Scientist: The target is the bacterial protein GrpE.

Target sequence: MGDNKDKIEYVSENSDEPDKKVKKVKHQLKHCEQERAEYLAGWQRAKADYINLEKRTEQEKSEWIKFANSGLICELLPILDCFESALKHKEDEGVRHLYNKLKTILKNEGLEEIKSLGEKFNPELHEVIENEKGEKEEIIVEEIQKGYKLHNKVIRPSRVKINK

Starting minibinder: SNHEEQQIKEALLFFVLESVSVFFPFMSEDDRKRAIRAAYLIAKRVAKAKGIDQKLIDDFMEKNKGLPSAKLHKEFKEHVERVFEENRNQ

Modelled complex:
């Protein structure tokens, strides 16, 4: 077990196994690089779109107030749902801030969220998604989908689960 | 005015399309599909309000609904931009 045998075995292992090890490392590196590039591209796109959205929002928000109608606002609600779901899926402080700015703009237009969680069920404001049997308190324990009022008119009730 | 109202509705549409673009990387695939569909419905409503043929929007979506969601949204936004720009030039 001399040093020459160890070096020869080590060199022979390097000669025979370097191609196999190199292919494995190249494959792992390529996969890692693809994932990194995908994350980076997604982040760079979101950052650029965020900057453009801020500039557009600042320039145009006061004009939206005068001419938005309830139909257009109602069509926005599913998009707000997607934004909220996105933040629950992957929280990001910058995107959260943008979402909050959007909600403030819409609130200034008369769009108000219906208070649901912990409230007493009110059929004018809330809609039960699951049929909860036998309970008398009817306290809302989960909000499945946010409801909204526009100028004090319910345009979409909250979809909720109530306590038994 | 009616003309000013139509311009504001168009601006709201493009605000929506831009907002969806910003949130897109943070959305699940299901949310992406829902947001694209909602943006499509908004685009149709605004097109109708401006007297633009909604078929131009419907035909794009029918032809391209098989695209990956990121590409679909990007190309839809660009298509809507072209449709509305051509209407302004008439």

All structures and outcomes here are computed predictions, and none is confirmed by experiment.

What happens with F23Y and I42F together? Binder F23 rests against the target's F83, V95, L98 and Y99, and binder I42 against L72 and E75.

Colleague: The modelled interface deteriorates sharply. Y23 hydrogen-bonds to the backbone of target G94 but leaves Y99, while F42 adds target L76. Binder I8 and V20 lose target W64 and I79, respectively. The added bulk may disturb the fit, though neither mutation can be blamed individually.

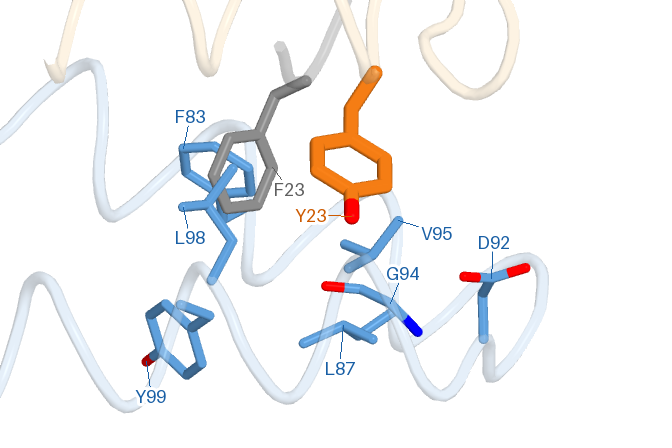
F23Y near target F83, G94, V95 and Y99, with the old side chain gray, the new one orange and target residues blue. Here and below, any dashes link polar atoms that lie close in one sampled model; the text goes by what most predictions agree on, which may be fewer bonds.

Scientist: How about A11L with A38E? Binder A11 grazes target E60 and W64, and A38 sits against target I79.

Colleague: There is a large deterioration, and no reliable pose emerges. A charge beside hydrophobic I79 could be costly, but L11 may also contribute.

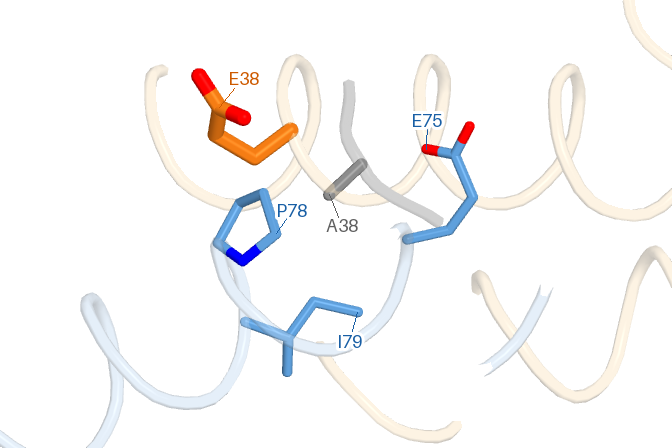
A38E laid onto the earlier pose, beside target E75, P78 and I79.

Scientist: In the binder's first helix, F15 touches target L53, W64 and L102, and S21 touches target D49. What do F15V and S21A do?

Colleague: The modelled interface deteriorates. The binder sits differently, with V15 against target K101 and L102, and A21 lacking a steady partner. The smaller side chains may no longer anchor the original pose.

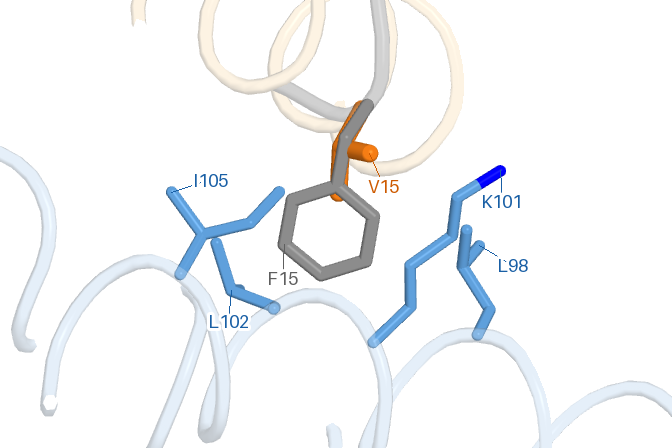
F15V near target L98, K101 and L102, with the old binder laid onto the new pose.

Scientist: And R45E? This arginine in the binder's second helix lies against target G71 and L72 and forms a salt bridge with E75.

Colleague: The modelled interface gets much worse. E45 keeps only target L72, adding a hydrogen bond to its backbone, and binder V20 loses target I79. Swapping the salt bridge for a like charge plausibly hurts in this design.

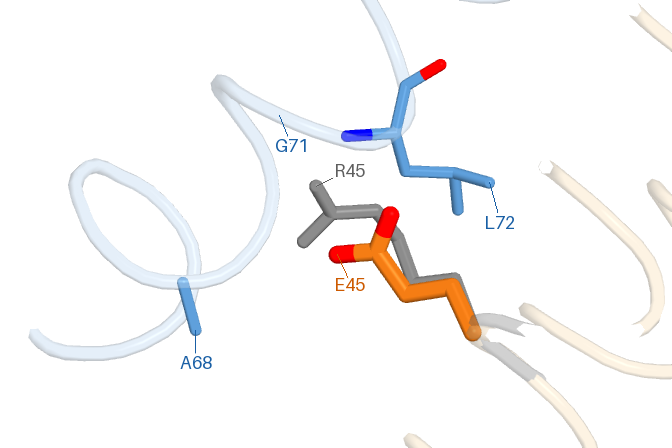
R45E near target A68, G71 and L72, with the old binder laid onto the new pose.

Scientist: Binder D31 touches target C82 and hydrogen-bonds to S85. What comes of D31Y?

Colleague: A steep deterioration of the modelled interface. Tyrosine lies against target D81, C82 and S85 without that hydrogen bond. Binder M27 gains target C82, but V20 loses target I79 and F83, and F23 loses target Y99. A short polar side chain seems to fit better.

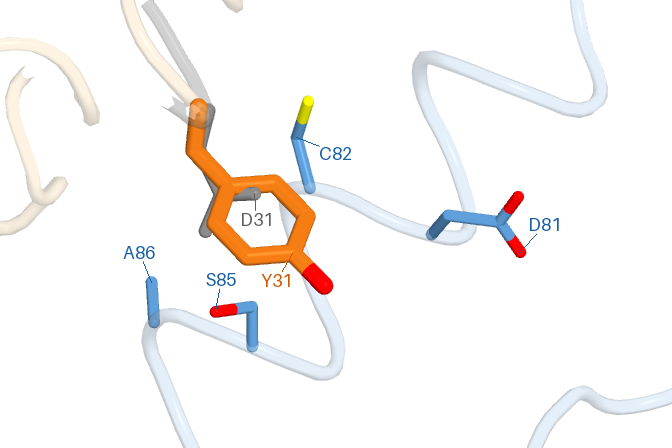
D31Y beside target D81, C82, S85 and A86.

Scientist: What about V22I, where the binder's valine meets target D49, Y50 and L98?

Colleague: The modelled interface is essentially unchanged. Isoleucine keeps those partners and adds target L53, while binder K9 loses target L72. The extra methyl group appears tolerated but unrewarded.

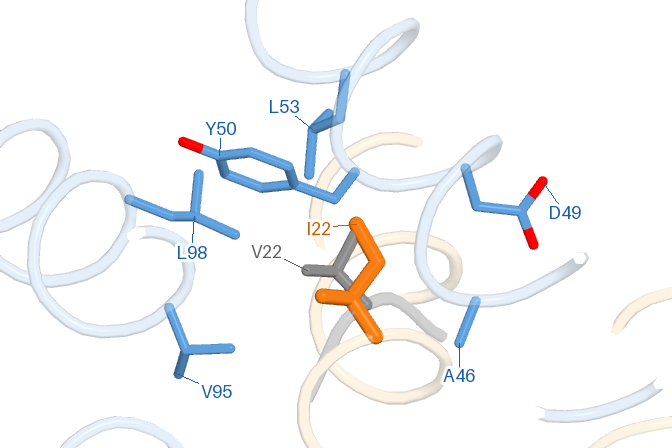
V22I among target D49, Y50, L53 and L98.

Scientist: Suppose F23Y comes alone, altering the ring that meets target F83, V95, L98 and Y99.

Colleague: The modelled interface deteriorates, though less than with I42F alongside. Y23 retains those partners and hydrogen-bonds to the backbone of target Y99, but binder V20 loses target F83. The bond may not repay putting a larger, more polar group in a hydrophobic patch.

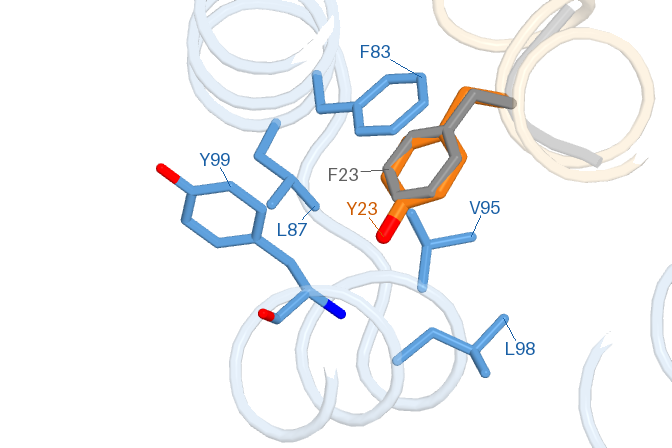
F23Y among target F83, L87, V95, L98 and Y99.

Scientist: How does A38F fare, replacing the alanine against target I79?

Colleague: The modelled interface deteriorates severely, and the binder cannot be placed with confidence. Together with the A38E design, this suggests there is little room where the second helix meets the target.

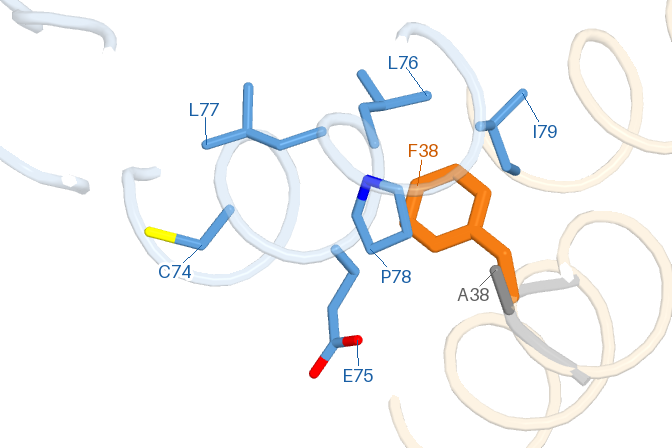
A38F laid onto the earlier pose, near target E75, L76, P78 and I79.

Scientist: Take I8M with V22L. Binder I8 contacts target W64 and F67, and V22 contacts target D49, Y50 and L98.

Colleague: The modelled interface holds level. Both positions keep their partners, and M8 adds target E63. These sites apparently accept similar hydrophobic side chains.

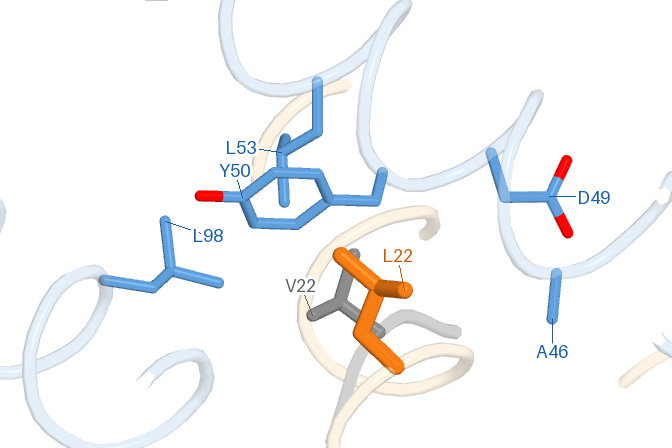
V22L beside target D49, Y50, L53 and L98.

Scientist: What if L41F accompanies R45E? Binder L41 only brushes target E75, the salt-bridge partner of R45.

Colleague: There is no appreciable change in the modelled interface. F41 still just brushes E75, and E45 touches only target L72. Since R45E alone is so damaging, phenylalanine seems to compensate, but the contacts do not show how.

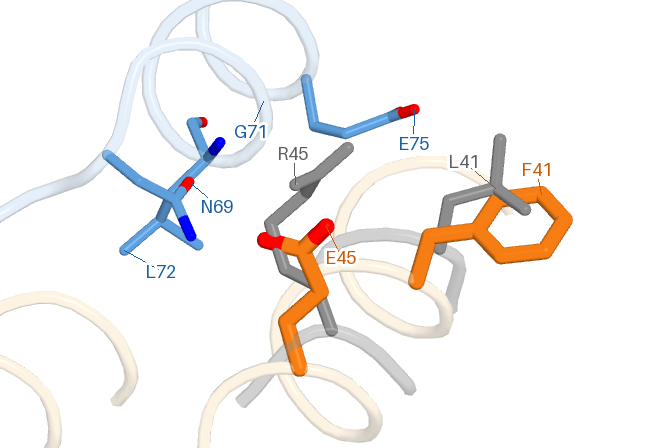
R45E and L41F near target N69, G71, L72 and E75.

Scientist: And F23W, in the patch formed by target F83, V95, L98 and Y99?

Colleague: With tryptophan, the modelled interface deteriorates. It reaches target L87 as well, but binder E5 loses target F67 and V20 loses target F83. The bigger ring may compromise packing elsewhere along the helix.

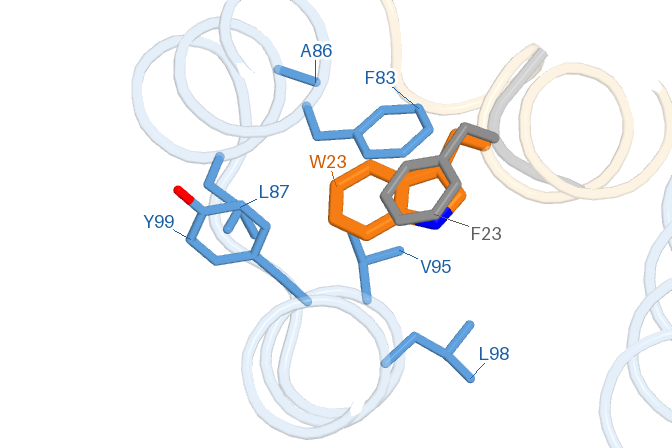
F23W among target F83, L87, V95, L98 and Y99.

Scientist: Binder S21 meets target D49, and V46 skims target L72. What follows from S21R with V46N?

Colleague: The modelled interface worsens, so the starting design remains the reference. R21 contacts target Y39 instead, N46 still skims L72, and binder R45 loses target G71 and L72. Either mutation could be responsible.

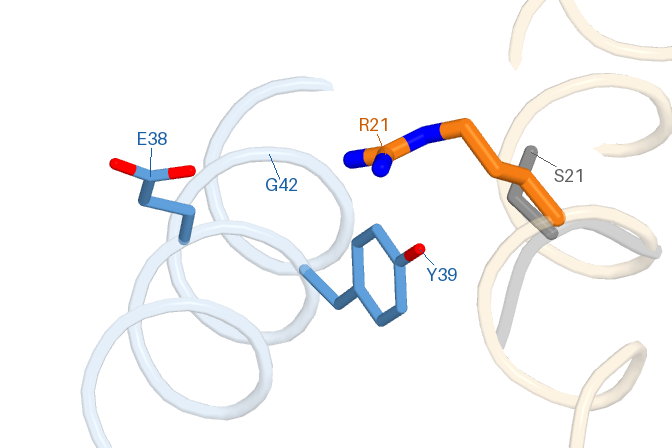
S21R near target E38, Y39 and G42, with the old binder laid onto the new pose.

Scientist: What does F23I do, replacing the ring against target F83, V95, L98 and Y99?

Colleague: The modelled interface improves, and this design becomes the reference. I23 contacts target C82, F83 and V95. Binder M27 moves from target F83 to C82 and A38 gains target P78, although V20 loses target I79 and F83. A compact, branched side chain may let the helices settle better than the aromatic rings do.

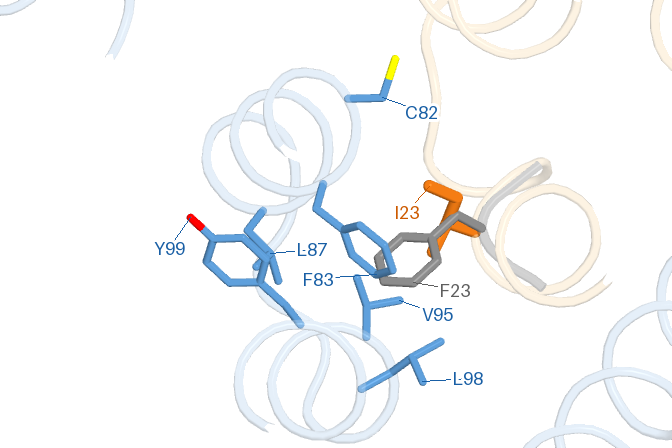
F23I among target C82, F83, V95 and L98.

Scientist: In that reference, binder F26 touches target A86, D92 and V95, and M27, in the adjoining loop, touches target C82. What about F26L with M27L?

Colleague: The pair improves the modelled interface, and both are carried forward. L26 lies against target A86, H89 and K90, and L27 against target C82 and A86. The leucines may fit around A86 more snugly, though their contributions cannot be separated. The gain comes despite binder E18 approaching the like-charged target D49.

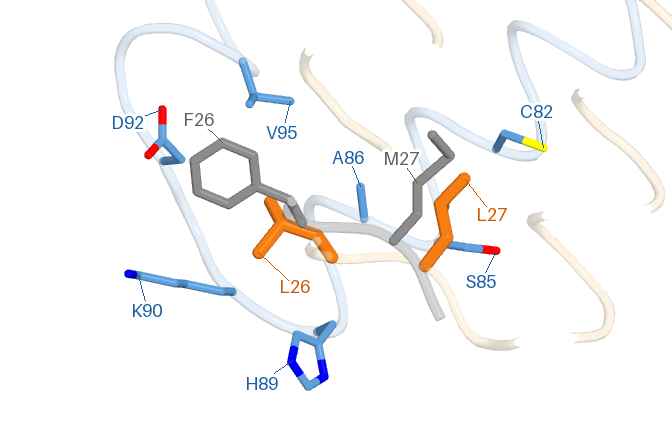
F26L and M27L beside target C82, A86, H89 and K90.

Scientist: How do L26M and R34K fare? Binder L26 meets target A86, H89 and K90, and R34 now forms a salt bridge with target D81.

Colleague: The modelled interface stays about the same, so the reference stands. M26 trades target H89 for W43 and V95, K34 loses the bridge and only grazes target C82, and binder V22 loses target L98. Gains and losses may cancel.

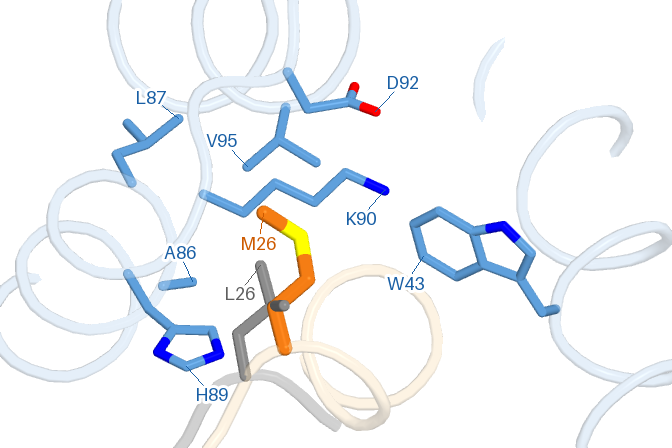
L26M near target W43, A86, H89, K90 and V95.

Scientist: Binder S19 sits against target F83. What is the effect of S19N?

Colleague: It makes the modelled interface deteriorate. N19 still meets F83, and binder L26 loses target H89, although K9 gains target L72 and E18 moves away from target D49. The contacts give no clear explanation, but a larger polar amide may sit poorly against the ring.

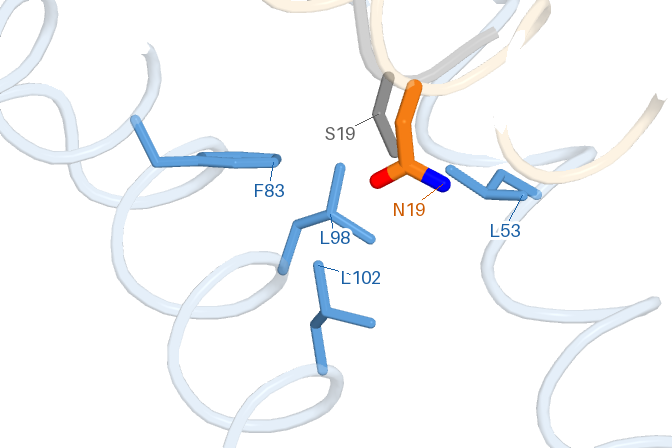
S19N among target L53, F83, L98 and L102.

Scientist: What about I8K, where the binder's isoleucine rests on target W64 and F67?

Colleague: Here the modelled interface improves, and K8 joins the reference. It keeps only target W64, so the contacts do not account for the gain. Lysine might lay its carbon chain along the ring while leaving its charge in water.

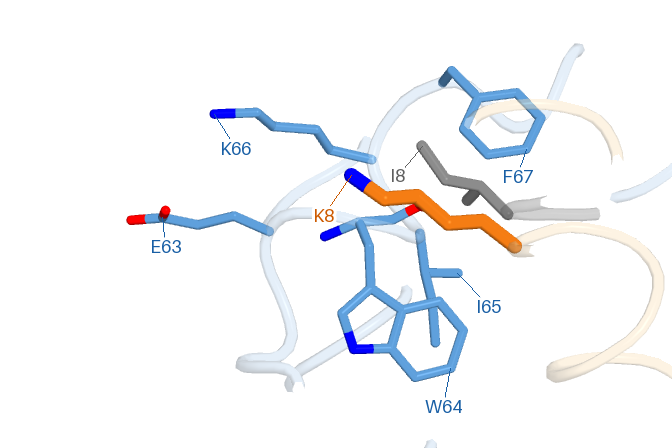
I8K near target E63, W64 and F67.

Scientist: And E5Q? Binder E5 has no consistent target partner in the reference.

Colleague: The modelled interface is neither better nor worse, and the mutation is not kept. The pose shifts, Q5 brushes target N69, and binder K9 gains target L72. The charge here seems to matter little.

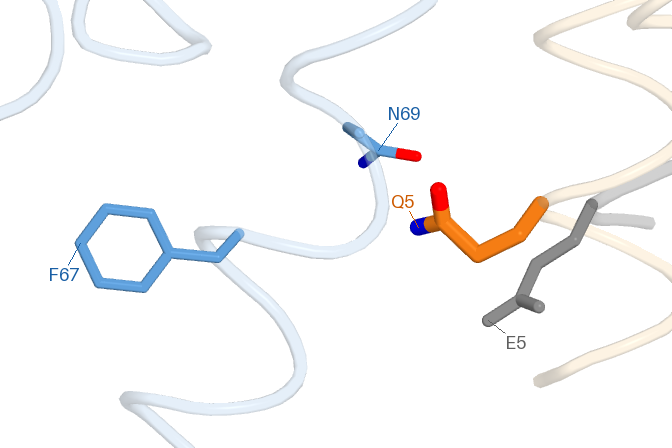
E5Q beside target F67 and N69.

Scientist: Which design is best overall?

Colleague: The one carrying I8K, F23I, F26L and M27L. Its interface is confidently predicted and greatly improved over the start.

Final sequence: SNHEEQQKKEALLFFVLESVSVIFPLLSEDDRKRAIRAAYLIAKRVAKAKGIDQKLIDDFMEKNKGLPSAKLHKEFKEHVERVFEENRNQ

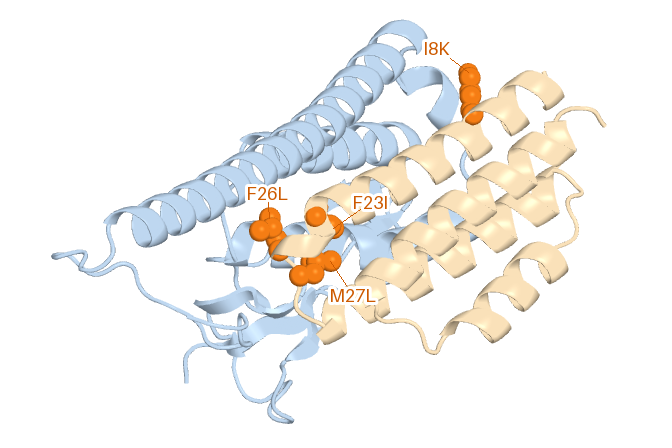
The final complex, with the target pale blue, the binder pale orange and side chains that differ from the start as orange spheres.

Scientist: So what does GrpE want from a binder?

Colleague: The predictions favor a largely hydrophobic face with carefully sized side chains. In the binder's first helix, that means L12 against target I65 and L72, a large F15 against target L53, L98, K101 and L102, and a small S19 against target F83. They favor isoleucine at binder position 23, among target C82, F83, A86 and V95, the leucine pair at 26 and 27 around target A86, and lysine at 8 beside target W64.

In the second helix, they favor alanine at 38 against target P78 and I79, with I42 against target L72, E75 and L76. Polar contacts flank this packing: binder D31 with target S85, R34 with target D81, and R45 with target E75, although each salt bridge is lost without net cost in one paired design.

The predictions argue against aromatic rings at binder positions 23 and 31, bulk at 38, asparagine at 19, and reversing the charge at 45 on its own. Extra contacts at one residue are no guarantee of a better modelled interface.